# Mutating an antibody Fv against a YkuS family protein

The target was a YkuS family protein from Clostridium.

Target sequence: MKKVAVQKGLNPVKSYLNQEGYTVREFDRNKKNTESFLNKFDAVIVTGEEENIMGIQNTSVSTPIINADGMTPQQVKDQLENEFK

Starting Fv, numbered sequentially along each chain: VH: EVQLVESGGGLVQPGGSLRLSCAASGFTLSGQDMHWVRQAPGKGLEWVAYIYAAADYTYYADSVKGRFTISADTSKNTAYLQMNSLRAEDTAVYYCAREGDIYDNSGNALDYWGQGTLVTVSS VL: DIQMTQSPSSLSASVGDRVTITCRASQSVYTALAWYQQKPGKAPKLLIYSISKLQSGVPSRFSGSRSGTDFTLTISSLQPEDFATYYCQQSFDIPWTFGQGTKVEIK

Backbone model:
Amino acid sequence: MKKVAVQKGLNPVKSYLNQEGYTVREFDRNKKNTESFLNKFDAVIVTGEEENIMGIQNTSVSTPIINADGMTPQQVKDQLENEFK
Amino acid sequence: EVQLVESGGGLVQPGGSLRLSCAASGFTLSGQDMHWVRQAPGKGLEWVAYIYAAADYTYYADSVKGRFTISADTSKNTAYLQMNSLRAEDTAVYYCAREGDIYDNSGNALDYWGQGTLVTVSS
Amino acid sequence: DIQMTQSPSSLSASVGDRVTITCRASQSVYTALAWYQQKPGKAPKLLIYSISKLQSGVPSRFSGSRSGTDFTLTISSLQPEDFATYYCQQSFDIPWTFGQGTKVEIK
Repeated sequence: MKKVAVQKGLNPVKSYLNQEGYTVREFDRNKKNTESFLNKFDAVIVTGEEENIMGIQNTSVSTPIINADGMTPQQVKDQLENEFK
Repeated sequence: EVQLVESGGGLVQPGGSLRLSCAASGFTLSGQDMHWVRQAPGKGLEWVAYIYAAADYTYYADSVKGRFTISADTSKNTAYLQMNSLRAEDTAVYYCAREGDIYDNSGNALDYWGQGTLVTVSS
Repeated sequence: DIQMTQSPSSLSASVGDRVTITCRASQSVYTALAWYQQKPGKAPKLLIYSISKLQSGVPSRFSGSRSGTDFTLTISSLQPEDFATYYCQQSFDIPWTFGQGTKVEIK
């Protein structure tokens, strides 16, 4: 079973993925040490403008990052499963 | 073989400080999610704090935020709870506990607990 | 914060009885629900995680289920070693919260 970090404020995605059997942990993008924390997960779900996404991507996070903007929880799950293939 | 041993409890006056230790064996602390949970005498369980030791990533209950600090020394395989500005309502047995991993069939639950250490805050 | 309300607060039962304990969440916690057993003077012990999955070494007489935001722990045939206090716990949101406990006593 895969471990997924979900950015604070994405409760529909968090709840859907938990219901679908993922281990889901919420994170606060603005907390200290978030970049190191995110490395423990198999994937990271984020939201926000592309500038915010680029900040995470530029910080040595080694795990796949999915932007949930404009996506339903089902679409997020579909992309996650595509990343795990 | 997984063991957690708390120490550092005792009697302290209101406004005082204590540091609790949670010595881990049978697993490497740095890769684990660790928690402190407390139980006031005759009462239920209250979650206190969380750390992911490898990242020093923490959360706190509102009742202790700003007064308590969870930390870890991975070289000693030990987690800590620094408790400052103690109040009578902080009187409890303090447990450290390990969060299980879904691959260990525990997922988001506390699969191993220490024996607890008693903190009494009294004049 | 998500509040977990257990009922009953205590119950008396005989060996062999079917015992049920209910835990209600103030909002949905989906599958992030666990049950713990605690005996006097001891640390809690994990029984069930993810609503209905038994922790390793836990007897099959323990089971968990959900109906909406109501969660049930069932002991199908109570044994002498089952007299303890039981807690539910949600892990969906920080802060993690426990029910207030249900004490199961010998009749």

The structures here were computed, so take every effect on binding as a prediction rather than a measurement.

## 1. Heavy Asp33, heavy Asp56 and light Phe92

We begin with tyrosine in place of heavy Asp33, glutamate in place of heavy Asp56 and leucine in place of light Phe92. This form was predicted to grip far less tightly than the starting design, our current lead. No reliable pose emerged. Asp33, in CDR-H1, had formed salt bridges with target Arg25 and Lys40, so losing its charge is one suspect among the three mutations.

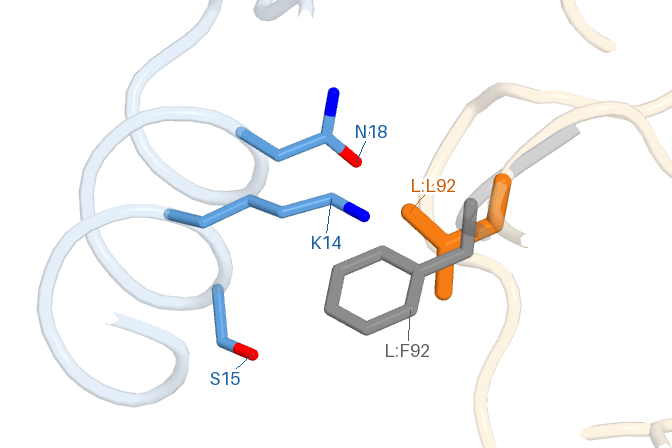
Leucine in place of light Phe92 near target Lys14, Ser15 and Asn18, with the old side chain gray, the new one orange and target residues blue. These views use one predicted model apiece and draw its polar contacts as dashes; some don't hold up in repeat predictions, and the text doesn't count them.

## 2. Heavy Tyr57

For glycine in place of heavy Tyr57, the computed outcome against the current lead was a large loss. This CDR-H2 tyrosine had hydrogen-bonded to the target's Asp28 backbone and nestled against Lys31, Asn33, Thr34 and Phe37. Glycine has no side chain to fill that space, which may be why the model found no convincing complex.

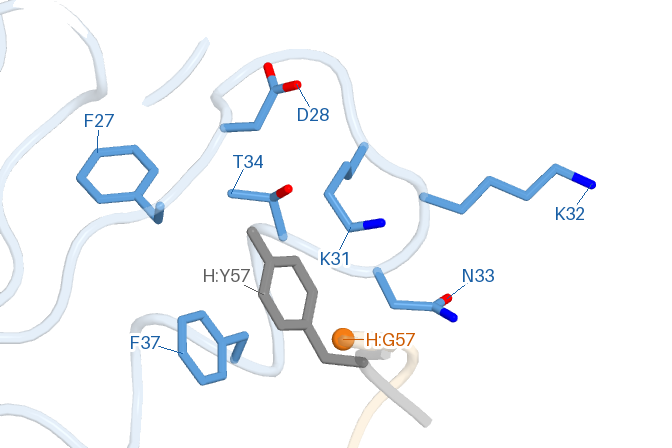
Glycine in place of heavy Tyr57, overlaid on the earlier pose near target Asp28, Lys31 and Phe37.

## 3. Heavy Tyr57

What about tryptophan in place of heavy Tyr57? This variant was expected to bind far less avidly than the current lead, and its placement was uncertain. Tryptophan is aromatic too, but bulkier and without the hydroxyl, so the site apparently wanted tyrosine's particular fit.

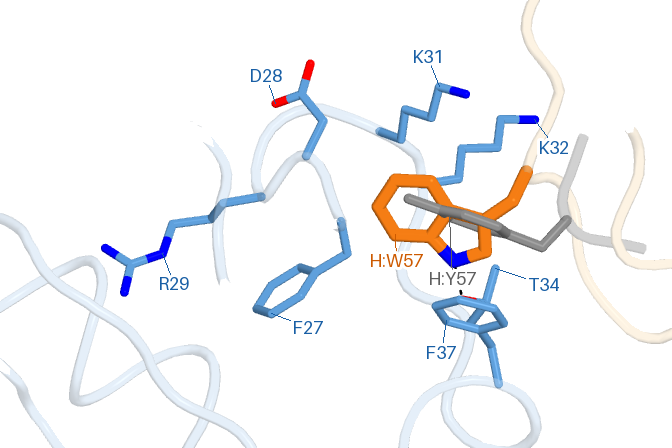
Tryptophan in place of heavy Tyr57, near target Asp28, Lys31 and Phe37.

## 4. Heavy Gln32 and light Tyr30

With alanine in place of heavy Gln32 and serine in place of light Tyr30, predicted affinity improved, and both mutations entered the current lead. In CDR-L1, tyrosine had simply rested against target Ser15. Serine kept that contact and hydrogen-bonded to Asn18 and the Ser15 backbone, suggesting that a small polar group suited this helix. Heavy position 32 made no lasting contact either way, though we cannot rule out its contribution.

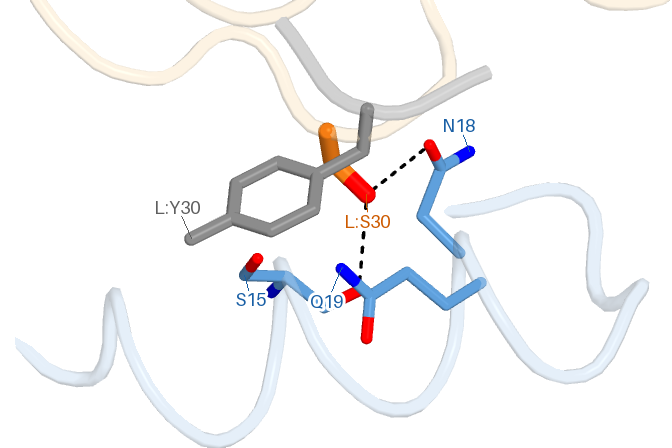
Serine in place of light Tyr30, near target Ser15, Asn18 and Gln19.

## 5. Heavy Asp56 and Asn105

Next came tyrosine in place of heavy Asp56 and glutamine in place of heavy Asn105. The modelled grip was much weaker than the current lead's, with no trustworthy pose. Asp56 had made a backbone hydrogen bond with target Asn33, while Asn105, in CDR-H3, only grazed Met1. Those contacts leave the drop unexplained.

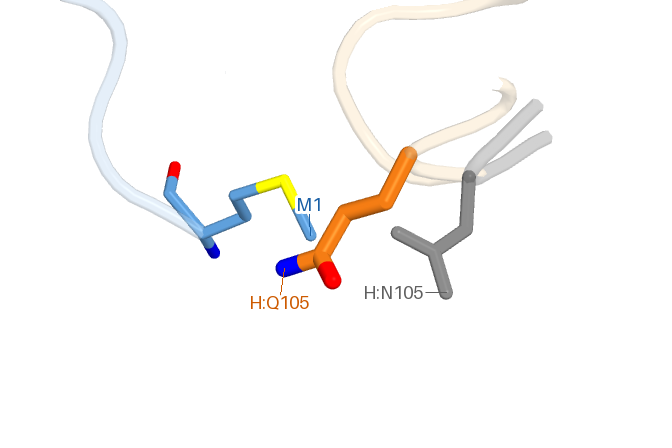
Glutamine in place of heavy Asn105, overlaid on the earlier pose near target Met1.

## 6. Heavy Tyr57, heavy Ile102 and light Ser30

This variant had methionine in place of heavy Tyr57, phenylalanine in place of heavy Ile102 and glutamate in place of light Ser30. The predicted result was a large loss against the current lead, and the binding position was unresolved. Ile102 had touched target Lys3, and Ser30 had bonded to Ser15 and Asn18. Removing the Tyr57 ring may have been enough, but all three sites changed together.

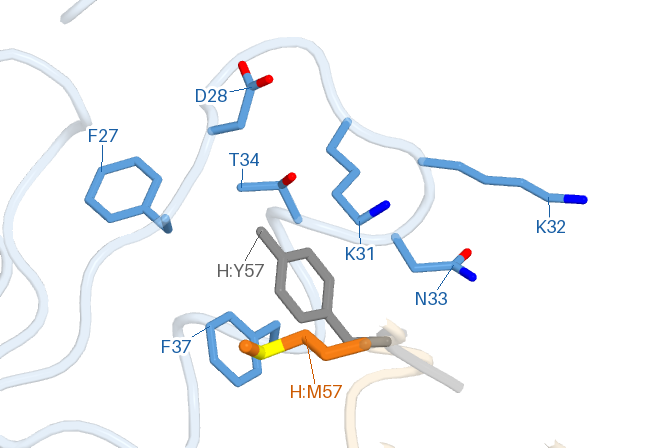
Methionine in place of heavy Tyr57, overlaid on the earlier pose near target Asp28, Lys31 and Phe37.

## 7. Heavy Tyr50, Asp56 and Glu99

Now consider isoleucine in place of heavy Tyr50, leucine in place of heavy Asp56 and phenylalanine in place of heavy Glu99. This variant was likely to bind far less avidly than the current lead, and it lacked a credible pose. Target Arg25 had held a hydrogen bond with Tyr50 and a salt bridge with Glu99. Hydrophobic replacements can supply neither, plausibly leaving its charge poorly satisfied.

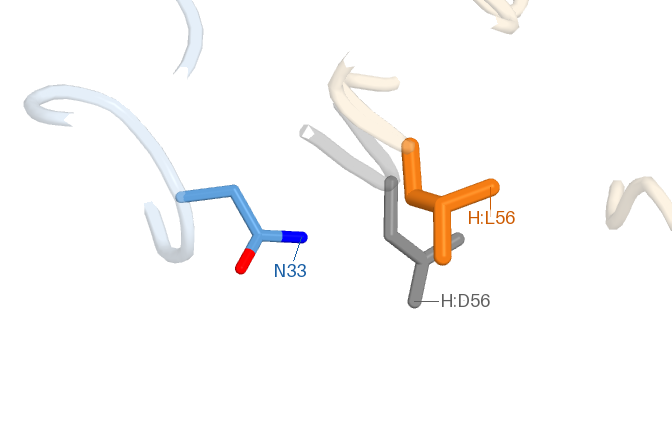
Leucine in place of heavy Asp56, near target Asn33.

## 8. Light Ile94

With methionine in place of light Ile94, computed affinity improved, and this became the current lead. The CDR-L3 isoleucine had made no consistent contact. The longer, flexible methionine just brushed target Arg25, while heavy Tyr57 lost its contact with Asn33. So light a touch hardly explains the gain.

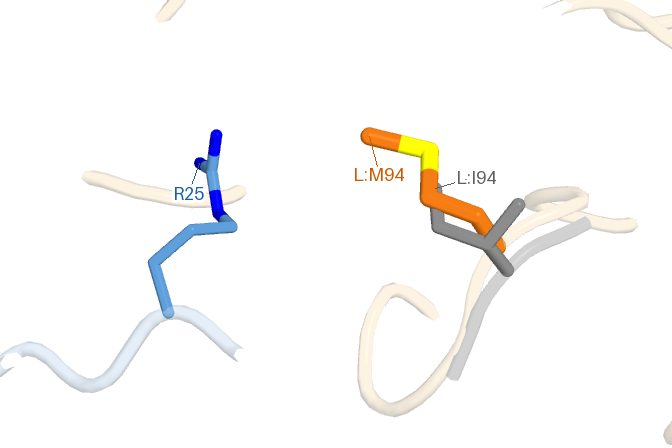
Methionine in place of light Ile94, near target Arg25.

## 9. Heavy Tyr103 and light Thr31

The form with serine in place of heavy Tyr103 and leucine in place of light Thr31 was predicted to grip about as tightly as the current lead, which we kept. Serine gave up tyrosine's packing against target Met1 and Lys3, and heavy Asn108 lost its bond to the Val24 backbone. Leucine traded threonine's hydrogen bond to Asn18 for a backbone bond and extra packing there. Gains and losses may have cancelled.

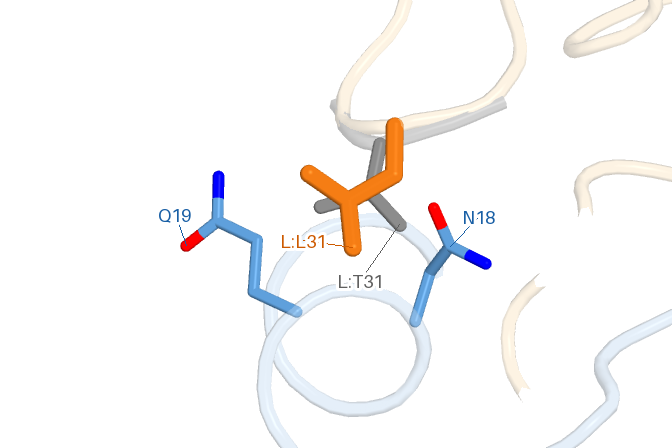
Leucine in place of light Thr31, near target Asn18 and Gln19.

## 10. Heavy Tyr52 and Tyr57

For isoleucine in place of heavy Tyr52 and glycine in place of heavy Tyr57, the modelled outcome was a large loss against the current lead. No dependable complex appeared. Both rings had leaned on target Phe37, and Tyr52 also on Lys40. Glycine alone had already been damaging, so we learn little about isoleucine.

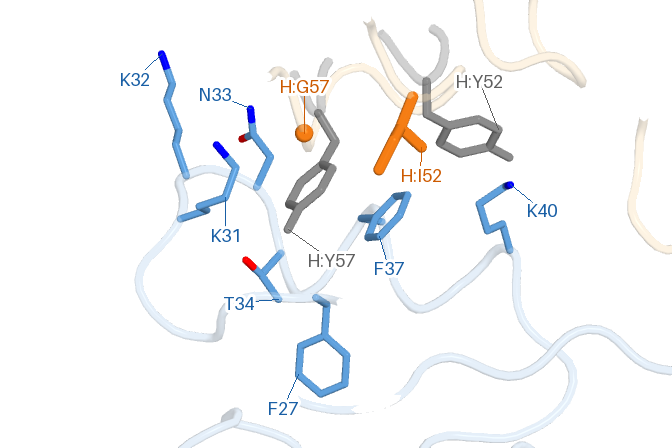
Isoleucine and glycine in place of heavy Tyr52 and Tyr57, overlaid on the earlier pose near target Lys31, Phe37 and Lys40.

## 11. Heavy Ala55, heavy Ile102 and light Phe92

Here we had serine in place of heavy Ala55, threonine in place of heavy Ile102 and leucine in place of light Phe92. Binding was expected to be far less avid than the current lead's, and the pose was doubtful. Ala55 had sat against target Ser36 and Phe37, Ile102 against Lys3 and Thr23, and Phe92 against Lys14 and Ser15. Two added hydroxyls and a missing ring may have weakened that packing.

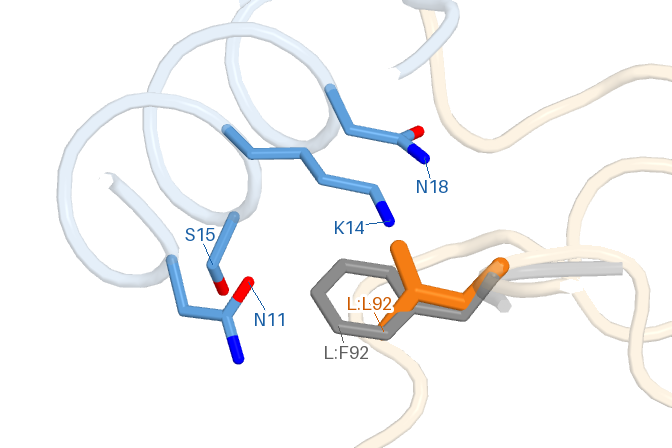
Leucine in place of light Phe92, overlaid on the earlier pose near target Lys14 and Ser15.

## 12. Heavy Tyr52, Tyr57 and Gly107

With phenylalanine in place of heavy Tyr52, asparagine in place of heavy Tyr57 and glutamate in place of heavy Gly107, predicted affinity fell far below the current lead's. The pose shifted. Phenylalanine retained target Phe37 and Lys40, and glutamate found no stable partner. Asparagine bonded to the Glu26 backbone but lost Asp28, Lys31 and Thr34, and heavy Ala55 lost its contacts too. A small amide probably could not anchor CDR-H2 as tyrosine had.

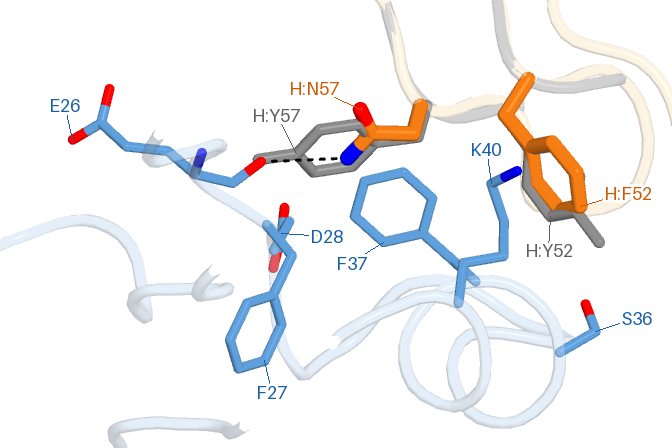
Phenylalanine and asparagine in place of heavy Tyr52 and Tyr57, with the old binder overlaid on the new pose near target Glu26, Phe37 and Lys40.

## 13. Heavy Ile102, heavy Asn105 and light Ile51

Take proline in place of heavy Ile102, glycine in place of heavy Asn105 and threonine in place of light Ile51. This form was predicted to grip more tightly, and all three mutations joined the current lead. Proline preserved the packing against target Lys3 and Thr23, glycine skimmed Met1, and threonine, in CDR-L2, made no steady contact. Yet heavy Asp33 lost its salt bridge to Arg25, heavy Tyr57 its bond to Asp28, and light Ser30 its packing against Asn18. Contacts don't explain this gain; perhaps proline and glycine favored a better CDR-H3 shape.

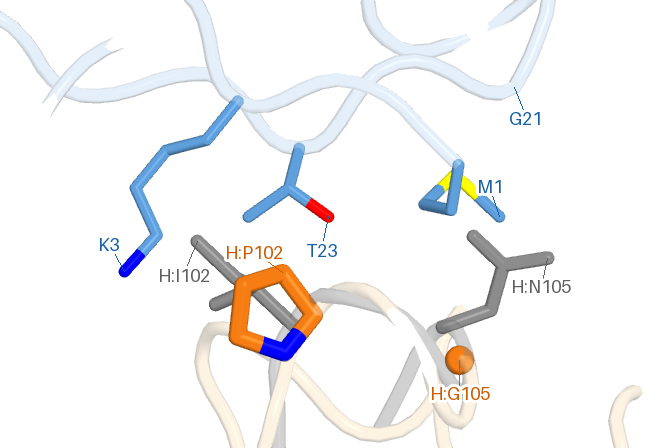
Proline and glycine in place of heavy Ile102 and Asn105, near target Met1, Lys3 and Thr23.

## 14. Light Ser28, Phe92 and Asp93

For leucine in place of light Ser28, tryptophan in place of light Phe92 and glutamate in place of light Asp93, the computed outcome was a wash, so the current lead stayed. Leucine dropped a faint contact with target Ser15. Tryptophan kept phenylalanine's contacts and also reached Asn11. Glutamate lost the salt bridge to Lys14 but escaped the like charge of Glu26, so these effects may have balanced.

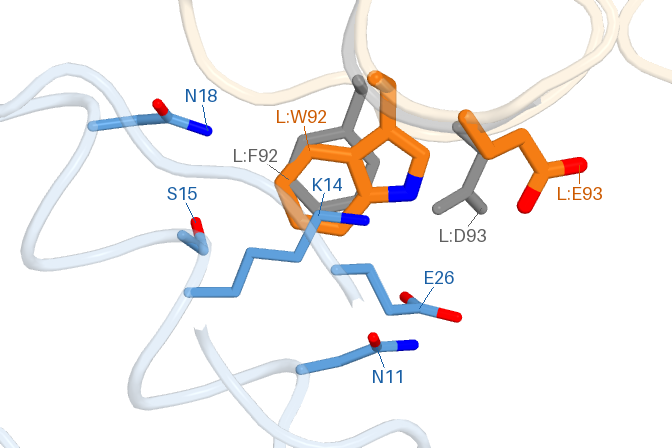
Tryptophan and glutamate in place of light Phe92 and Asp93, near target Asn11, Lys14 and Glu26.

## 15. Heavy Tyr52 and Pro102

The variant with proline in place of heavy Tyr52 and leucine in place of heavy Pro102 was likely to bind far less avidly than the current lead. It had no well-defined pose. Proline removed the aromatic ring beside target Phe37 and Lys40 and may have distorted CDR-H2, while leucine may have loosened CDR-H3 near Lys3 and Thr23.

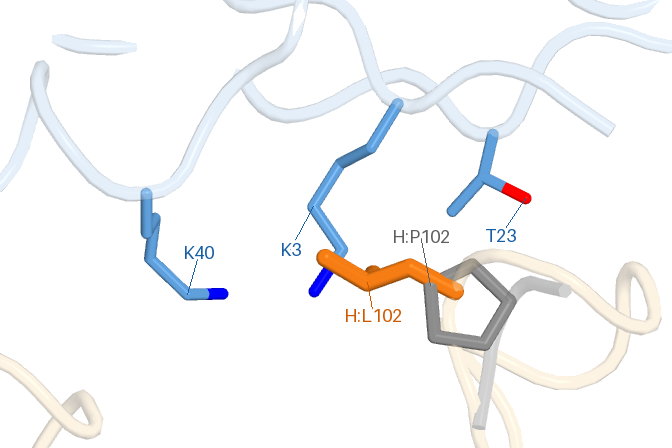
Leucine in place of heavy Pro102, overlaid on the earlier pose near target Lys3 and Thr23.

## What the target wanted

The best design was variant 13, carrying heavy Ala32, Pro102 and Gly105 with light Ser30, Thr51 and Met94. It was predicted to bind far better than the starting Fv, with a confidently modelled interface.

Final sequence: VH: EVQLVESGGGLVQPGGSLRLSCAASGFTLSGADMHWVRQAPGKGLEWVAYIYAAADYTYYADSVKGRFTISADTSKNTAYLQMNSLRAEDTAVYYCAREGDPYDGSGNALDYWGQGTLVTVSS VL: DIQMTQSPSSLSASVGDRVTITCRASQSVSTALAWYQQKPGKAPKLLIYSTSKLQSGVPSRFSGSRSGTDFTLTISSLQPEDFATYYCQQSFDMPWTFGQGTKVEIK

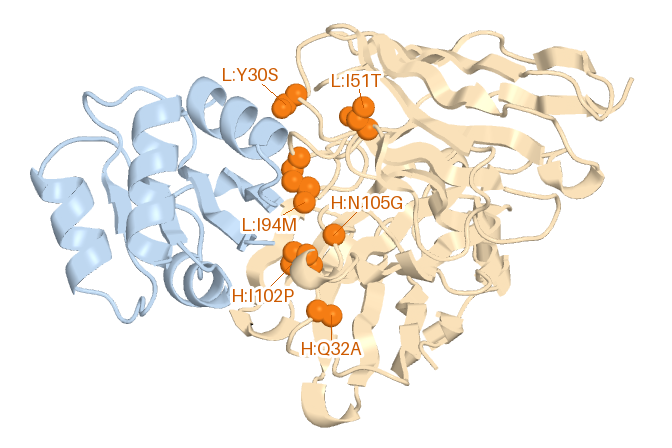
The final complex, with the target pale blue, the binder pale orange and side chains that differ from the start as orange spheres.

So what did the predictions favor? Most clearly, they favored tyrosine at heavy 57, against target Lys31, Asn33, Thr34 and Phe37. Beside it, the best design kept an aromatic ring at heavy 52 and a small alanine at heavy 55. Target Arg25 was met by heavy Tyr50, Glu99 and Asn108, and Lys40 by heavy Asp33, which argues for acidic and hydrogen-bonding partners there. Compact heavy Pro102 suited the strands carrying Lys3 and Thr23.

On the light chain, the predictions favored a small polar residue at 30 and an aromatic one at 92 along the target's Lys14 and Ser15 helix, with methionine at 94.

They argued against replacing heavy Tyr57 and, less certainly because those mutations came in groups, against changing heavy Asp56 or removing the polar partners of target Arg25 and Lys40.